# Designing a minibinder against a Rieske protein

The target is a Rieske 2Fe-2S domain-containing protein from the Terrabacteria group.

Target sequence: MTRRIKIGKLDDFPRGKLMQVKVADVTMIVSRIGDHVCAARDRCPHMGLAFTEGPGACHFADGVIQCPWHNSRFELCSGKNLDWVTGFMGQPTPKWSQQLLQLGRQPAPLTTYTIIQEDGLVYVEI

Starting binder: QREEDLPVEIIERDENGYVYTYRVEGNGIKFIKKENLKKSKKELLLMYLKYARIDLKEFLKYYFFFYHLQ

Every structure and binding outcome here is a computer prediction, with none measured in the lab.

## Mutant 1: F59I

Problem: What does F59I, in the binder's helix, do to the starting design?

Solution: By the model, the mutant is about as likely to bind. Neither side chain keeps steady contact with the target, so the starting design stays the parent.

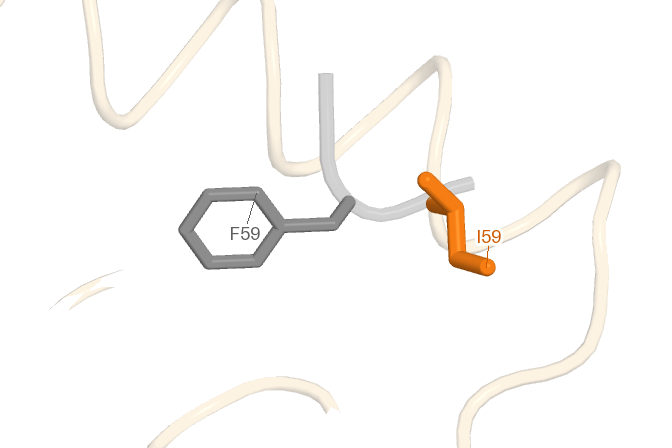
F59I has no target residue close enough to draw; close-ups show old side chains in gray, new ones in orange and target residues in blue. In every panel, a dashed line is a polar contact in that particular model; a bond that most other predictions lack is treated as absent in the text.

## Mutant 2: L44K

Problem: What if the binder's helix takes a positive charge through L44K?

Solution: The model finds this mutant more likely to bind, and it becomes the parent. Lysine's hydrocarbon stem rests on target P55, as leucine did, but the pose shifts. Binder M47 trades target E53 for P55, while binder Y51 and A52 reach target W69 and F88. The gain may come from this reseating of the helix.

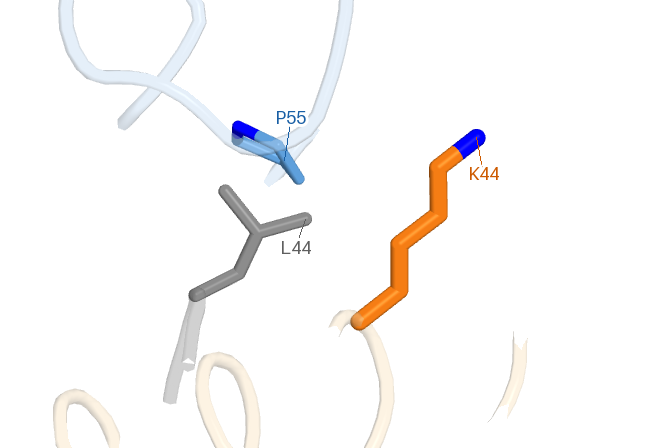
L44K beside target P55.

## Mutant 3: E3W, I29K, F59V, Y63I

Problem: How do E3W in the binder's N-terminal tail, I29K in its third strand, and helix swaps F59V and Y63I fare?

Solution: The mutant is far less likely to bind, by the model. Binder W3 adds target R4 and K6, K29 forms a salt bridge with target D12, and I63 settles against target L100. However, the smaller V59 lets go of L100, and the helix loses contacts with target P55, W69 and M89. Those losses may outweigh the gains.

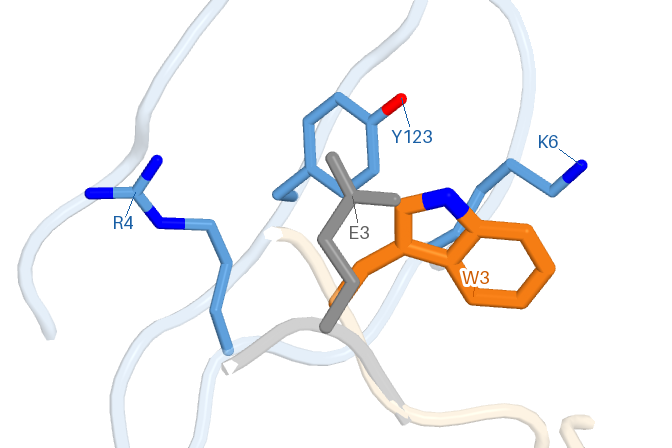
E3W with target R4, K6 and Y123.

## Mutant 4: E3Q, E9N, I10H, E12L

Problem: What happens with E3Q in the tail and E9N, I10H and E12L in the binder's first strand?

Solution: Predicted binding becomes far less likely. Binder N9 keeps the backbone hydrogen bond to target K22, and Q3 gains one to target K6. But the polar H10 leaves target M19, L12 cannot keep the salt bridge to target K17, and the pose shifts. Poorer packing around M19 is one possible cause.

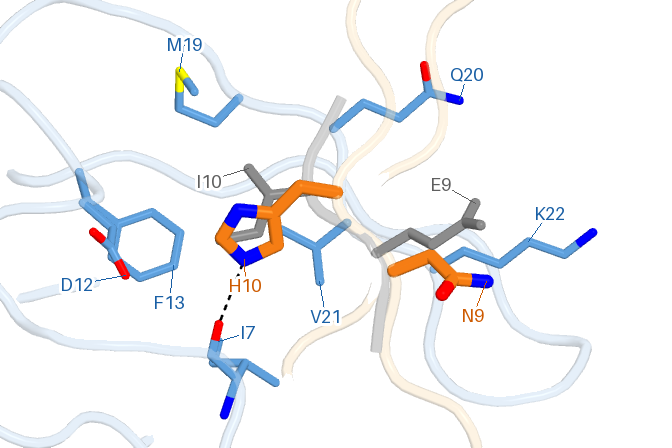
I10H and E9N near target F13, M19 and K22.

## Mutant 5: R2K, E15G, D55N, H68F

Problem: What comes of pairing the helix swap D55N with loop swaps R2K, E15G and H68F?

Solution: This mutant is less likely to bind, by the model. Binder N55 still hydrogen-bonds to target H70, though it is uncharged and trades target L103 for F88. Binder K2 loses the backbone pairing with target R4, while positions 15 and 68 stay off the interface. No single swap can be blamed.

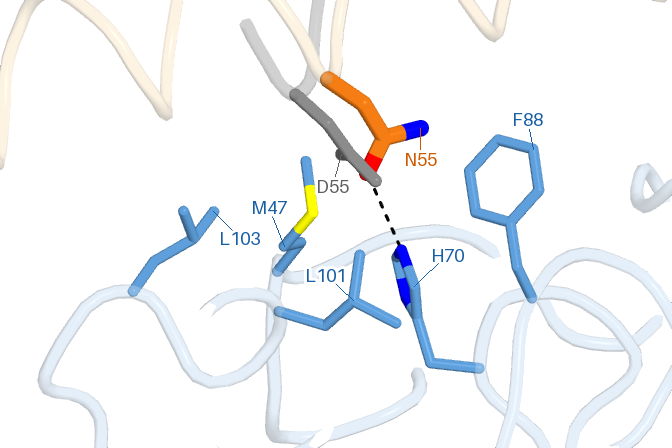
D55N among target H70, F88 and L103.

## Mutant 6: I11K, E12F, K44W, Y63M

Problem: How does the binder take I11K and E12F in the first strand, with K44W and Y63M in the helix?

Solution: The model rates it less likely to bind. Binder K11 keeps its backbone bond to target Q20 but loses the packing against Q20 and K22, and F12 gives up the salt bridge to target K17. The bulky W44 spreads across target E53, G54 and P55, M63 has no steady partner, and the pose moves.

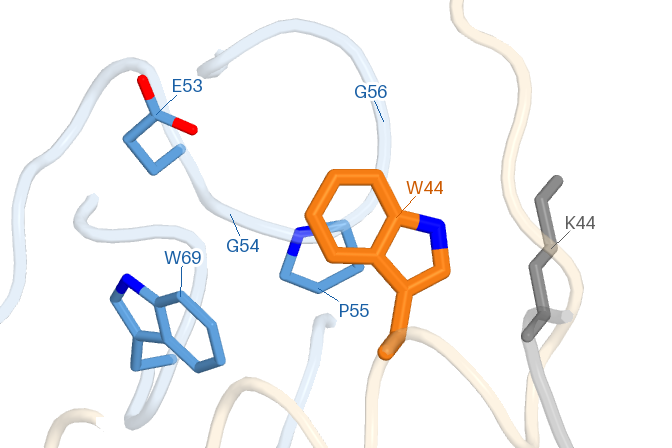
K44W beside target E53, G54 and P55.

## Mutant 7: I11F, L37K, F59I, F65G

Problem: What about I11F in the first strand, F59I in the helix, and L37K and F65G in loops?

Solution: Binding is more likely, by the model, and all four swaps enter the new parent. Binder F11 keeps the backbone bond to target Q20 and lays its ring against Q20 and K22. Binder I59 meets target L100, as F59 did in the outgoing parent, and positions 37 and 65 stay clear. Elsewhere, binder I10 gains target V21, and D55 nestles against target H70 and L101. Closer packing may explain the gain, but no swap is isolated.

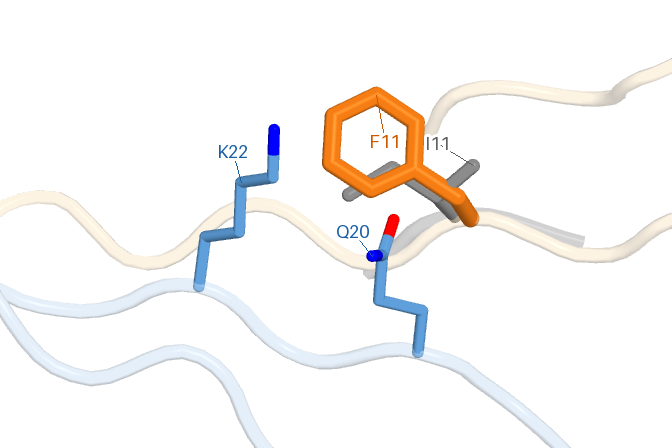
I11F against target Q20 and K22.

## Mutant 8: V8T, E9Y, I10T, I54V

Problem: What follows from V8T, E9Y and I10T in the first strand, plus I54V in the helix?

Solution: The predicted chance of binding falls sharply. Binder T8 only grazes the target where valine sat against I7 and V23, and T10 keeps target M19 but loses F13 and V21. The contacts at binder positions 9 and 54 are unchanged. Threonine is probably too polar for this greasy patch.

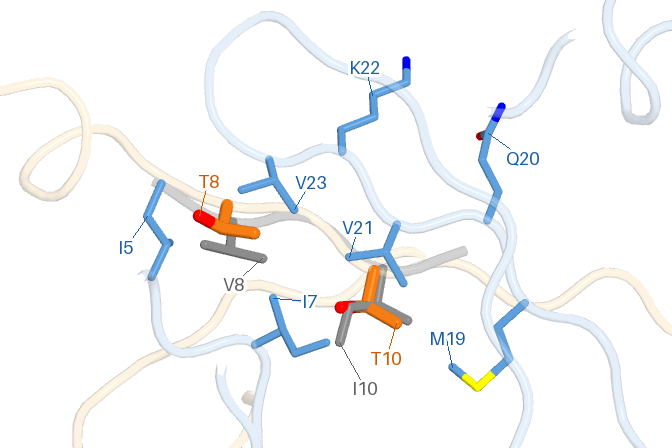
I10T and V8T facing target I7, M19, V21 and V23.

## Mutant 9: E12D, Y51D, E58K, I59R

Problem: How does the strand swap E12D fare with charged helix swaps Y51D, E58K and I59R?

Solution: By the model, the mutant is far less likely to bind. Binder D12 keeps the salt bridge to target K17, but D51 loses target W69. Binder K58 breaks the salt bridge to target R105, and R59 leaves target L100 for the backbone of G104. The pose shifts, plausibly because these charges suit a largely hydrophobic surface poorly.

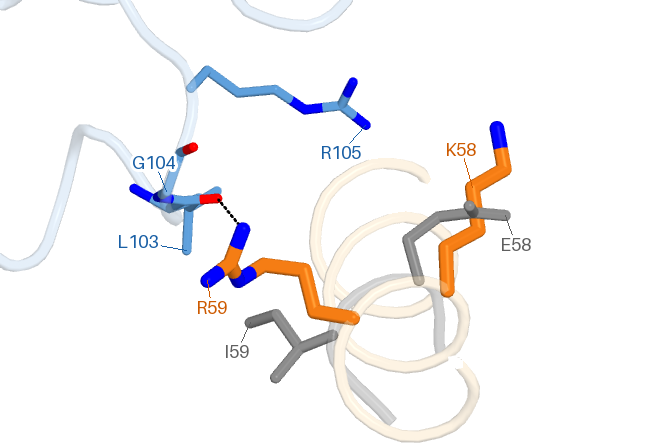
I59R and E58K near target L103, G104 and R105.

## Mutant 10: Q1F, V8F, N27T, E58A

Problem: What do Q1F in the tail, V8F in the first strand, N27T in a loop and E58A in the helix do?

Solution: They leave the binder less likely to bind, by the model. Binder F1 gains target R4, and F8 keeps target I7 and V23, but neighboring I10 loses target F13, M19 and V21, perhaps through crowding. Binder T27 drops the hydrogen bond to target K6, and A58 cannot pair with target R105.

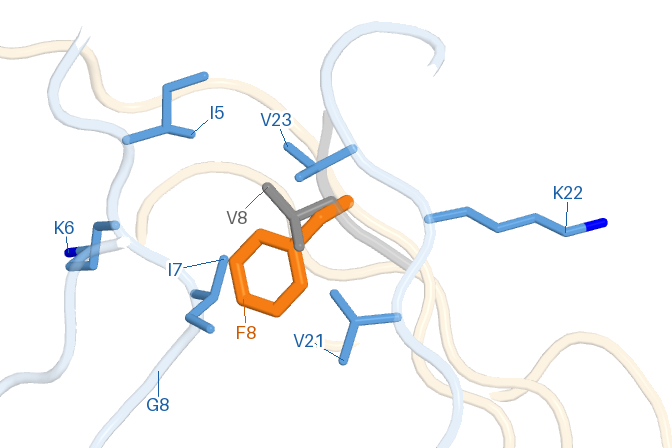
V8F beside target I7 and V23.

## Mutant 11: Q1R, E3D, V8I, V24S

Problem: What is the effect of tail swaps Q1R and E3D with strand swaps V8I and V24S?

Solution: The model sees about the same chance of binding, so the parent stays. Binder I8 covers target I7 and V23 just as valine did. Binder D3 gains a salt bridge to target R4, while S24 loses target I7, and these changes may cancel.

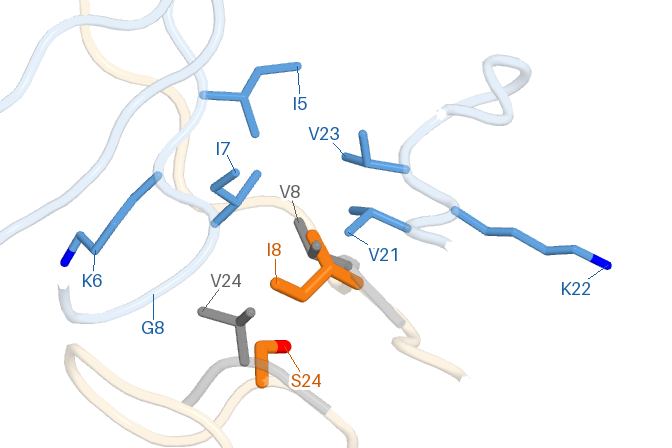
V8I and V24S around target I7 and V23.

## Mutant 12: Y48M

Problem: What happens when Y48M removes a ring from the binder's helix?

Solution: Predicted binding is about as likely as before, and the swap is not kept. Methionine holds target M89 but loses F88, which suggests that a flexible hydrophobic side chain is enough here.

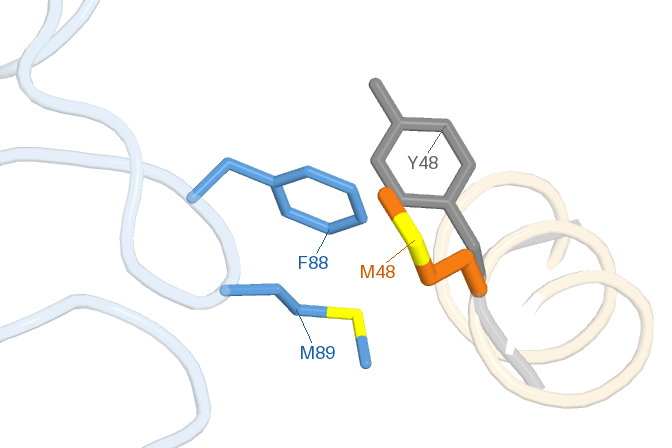
Y48M with target F88 and M89.

## Mutant 13: I10L, F11Q, M47I, Y51D

Problem: How do I10L and F11Q in the first strand combine with M47I and Y51D in the helix?

Solution: The result is far less likely to bind, by the model. Binder L10 loses target V21, and Q11 keeps only its backbone bond to target Q20. Binder I47 loses target G54 and P55, and D51 loses target W69. The pose shifts and binder D55's hydrogen bond to target H70 breaks, so both halves of the interface appear to suffer.

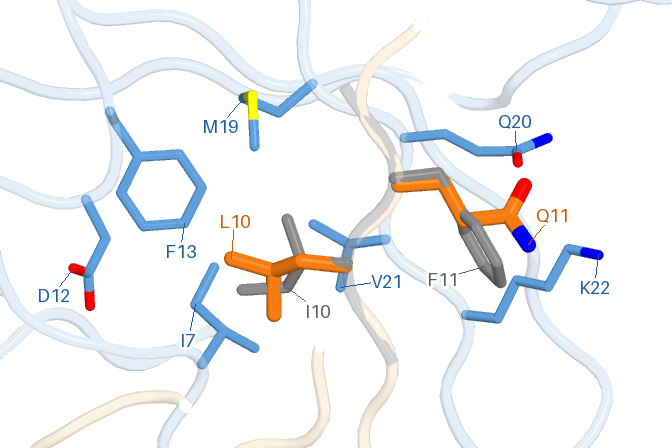
I10L and F11Q near target F13, Q20, V21 and K22.

## Mutant 14: F11L, E12T, K44V, I59L

Problem: What about strand swaps F11L and E12T with helix swaps K44V and I59L?

Solution: The model makes binding far less likely. Binder L11 loses side-chain contact with target Q20, T12 loses the salt bridge to target K17, and L59 leaves target L100. Binder V44 touches target P55 and W69, but the pose shifts, and binder I10 comes away from target M19 and V21.

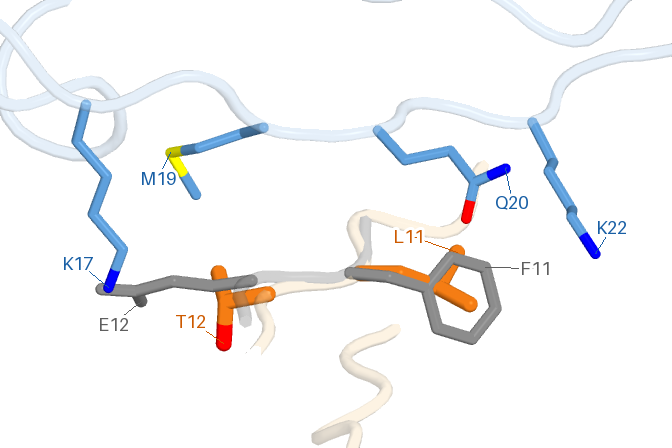
F11L and E12T with target K17, M19, Q20 and K22.

## Mutant 15: D55R

Problem: What does reversing a helix charge with D55R do?

Solution: The mutant is less likely to bind, by the model. Arginine reaches the backbone of target L100 and L101 but abandons the hydrogen bond to target H70. Binder Y51 picks up H70, while Y48 and A52 lose target F88. The short aspartate seems to fit better, and its charge may matter too, since D55N appeared in a weaker mutant despite keeping that bond.

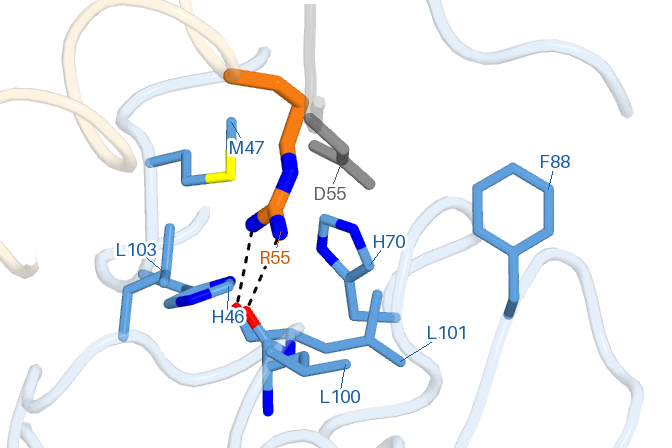
D55R among target H70, L100 and L101.

## Mutant 16: E12Q

Problem: What if E12Q neutralizes a charge in the first strand?

Solution: The predicted chance of binding hardly moves, and the parent stays. Glutamine keeps target M19 but loses the salt bridge to K17. That bridge looks dispensable, so its loss probably does not explain mutants 4, 6 and 14.

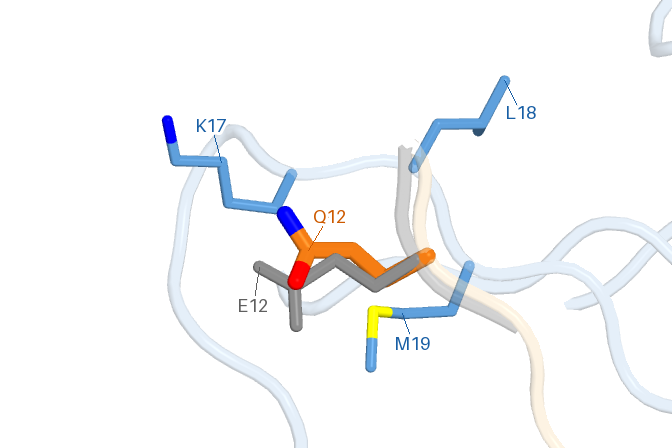
E12Q beside target K17 and M19.

## Mutant 17: K44A

Problem: How does the helix respond when K44A trims a long side chain?

Solution: By the model, binding becomes far less likely. Alanine sits against target P55 and W69, whereas lysine only brushed P55. Yet binder K39 and M47 leave P55 for target E53, their partner in the starting design. Lysine may therefore help position the helix, an idea consistent with the weaker designs carrying leucine, tryptophan or valine here.

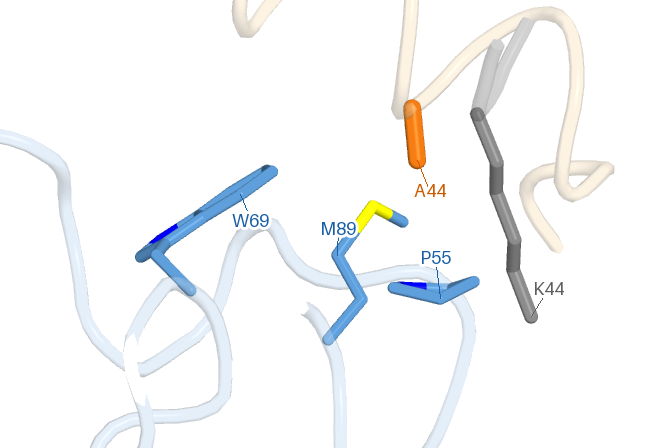
K44A near target P55 and W69.

## Mutant 18: E3Y, F11Y, R13A, Y63W

Problem: What comes of E3Y in the tail, F11Y and R13A in the first strand, and Y63W in the helix?

Solution: The mutant is about as likely to bind, by the model, and is not carried forward. Binder Y11 repeats phenylalanine's contacts, and W63 keeps target L100 and L103, though not the hydrogen bond to Q99. Binder Y3 adds hydrogen bonds to target R4 and E118, while A13 loses target A57. One ring seems able to replace another at binder positions 11 and 63.

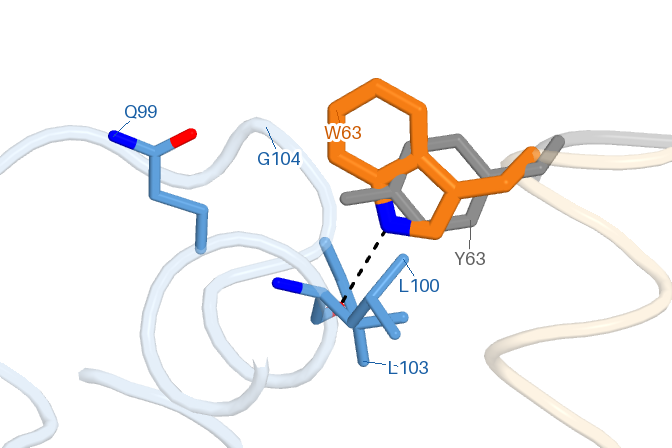
Y63W with target Q99, L100 and L103.

## Mutant 19: V8M, I29H, Y51S, Y62V

Problem: How do strand swaps V8M and I29H fare with helix swaps Y51S and Y62V?

Solution: The model finds the mutant less likely to bind. Binder M8 adds target K6, and H29 gains hydrogen bonds to target I7 and D12, but binder I10 loses target F13. Binder S51 loses target L49 while reaching F88 and M89, and V62 loses target G104. The missing rings may matter, though the contacts give no clear answer.

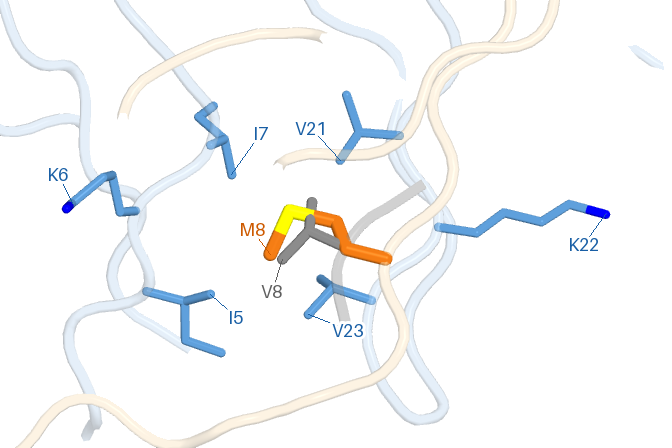
V8M near target K6, I7 and V23.

## What this target wants

The best design is mutant 7, which carries I11F, L37K, L44K, F59I and F65G. By the model, it is far more likely to bind than the starting design, and its interface is predicted with confidence.

Final binder: QREEDLPVEIFERDENGYVYTYRVEGNGIKFIKKENKKKSKKEKLLMYLKYARIDLKEILKYYFGFYHLQ

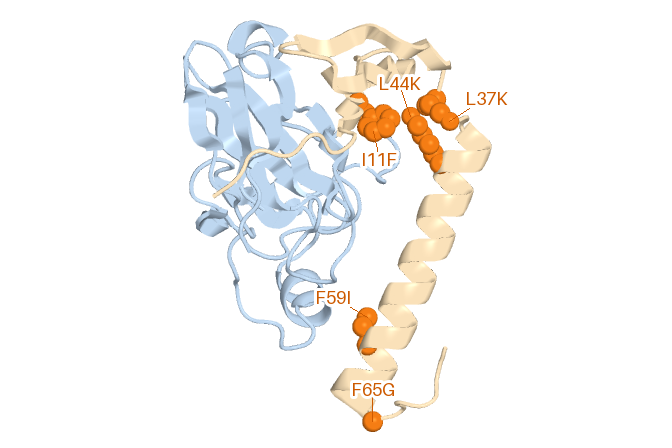
The final complex, with the target pale blue, the binder pale orange and side chains changed from the start as orange spheres.

The predictions favor a binder strand whose positions 9 and 11 pair through the backbone with target K22 and Q20. Around that pairing, they favor valine or isoleucine at binder position 8 for target I7 and V23, isoleucine at 10 for target F13, M19 and V21, and an aromatic ring at 11. Position 12 can do without its charge.

On the binder's helix, single swaps support lysine at 44 and aspartate at 55, facing target H70. The rest of the favored face is mostly hydrophobic: M47 against target P55 and W69, tyrosine or methionine at 48 against target M89, and Y51 against target L49 and W69. Binder I59, Y62 and Y63 cover target L100 and L103, and E58 pairs with target R105.

The clearest things to avoid are alanine at binder position 44 and arginine at 55. Polar residues at 8 and 10, aspartate or serine at 51, and loss of the acid at 58 also look unfavorable, though each is seen only alongside other swaps.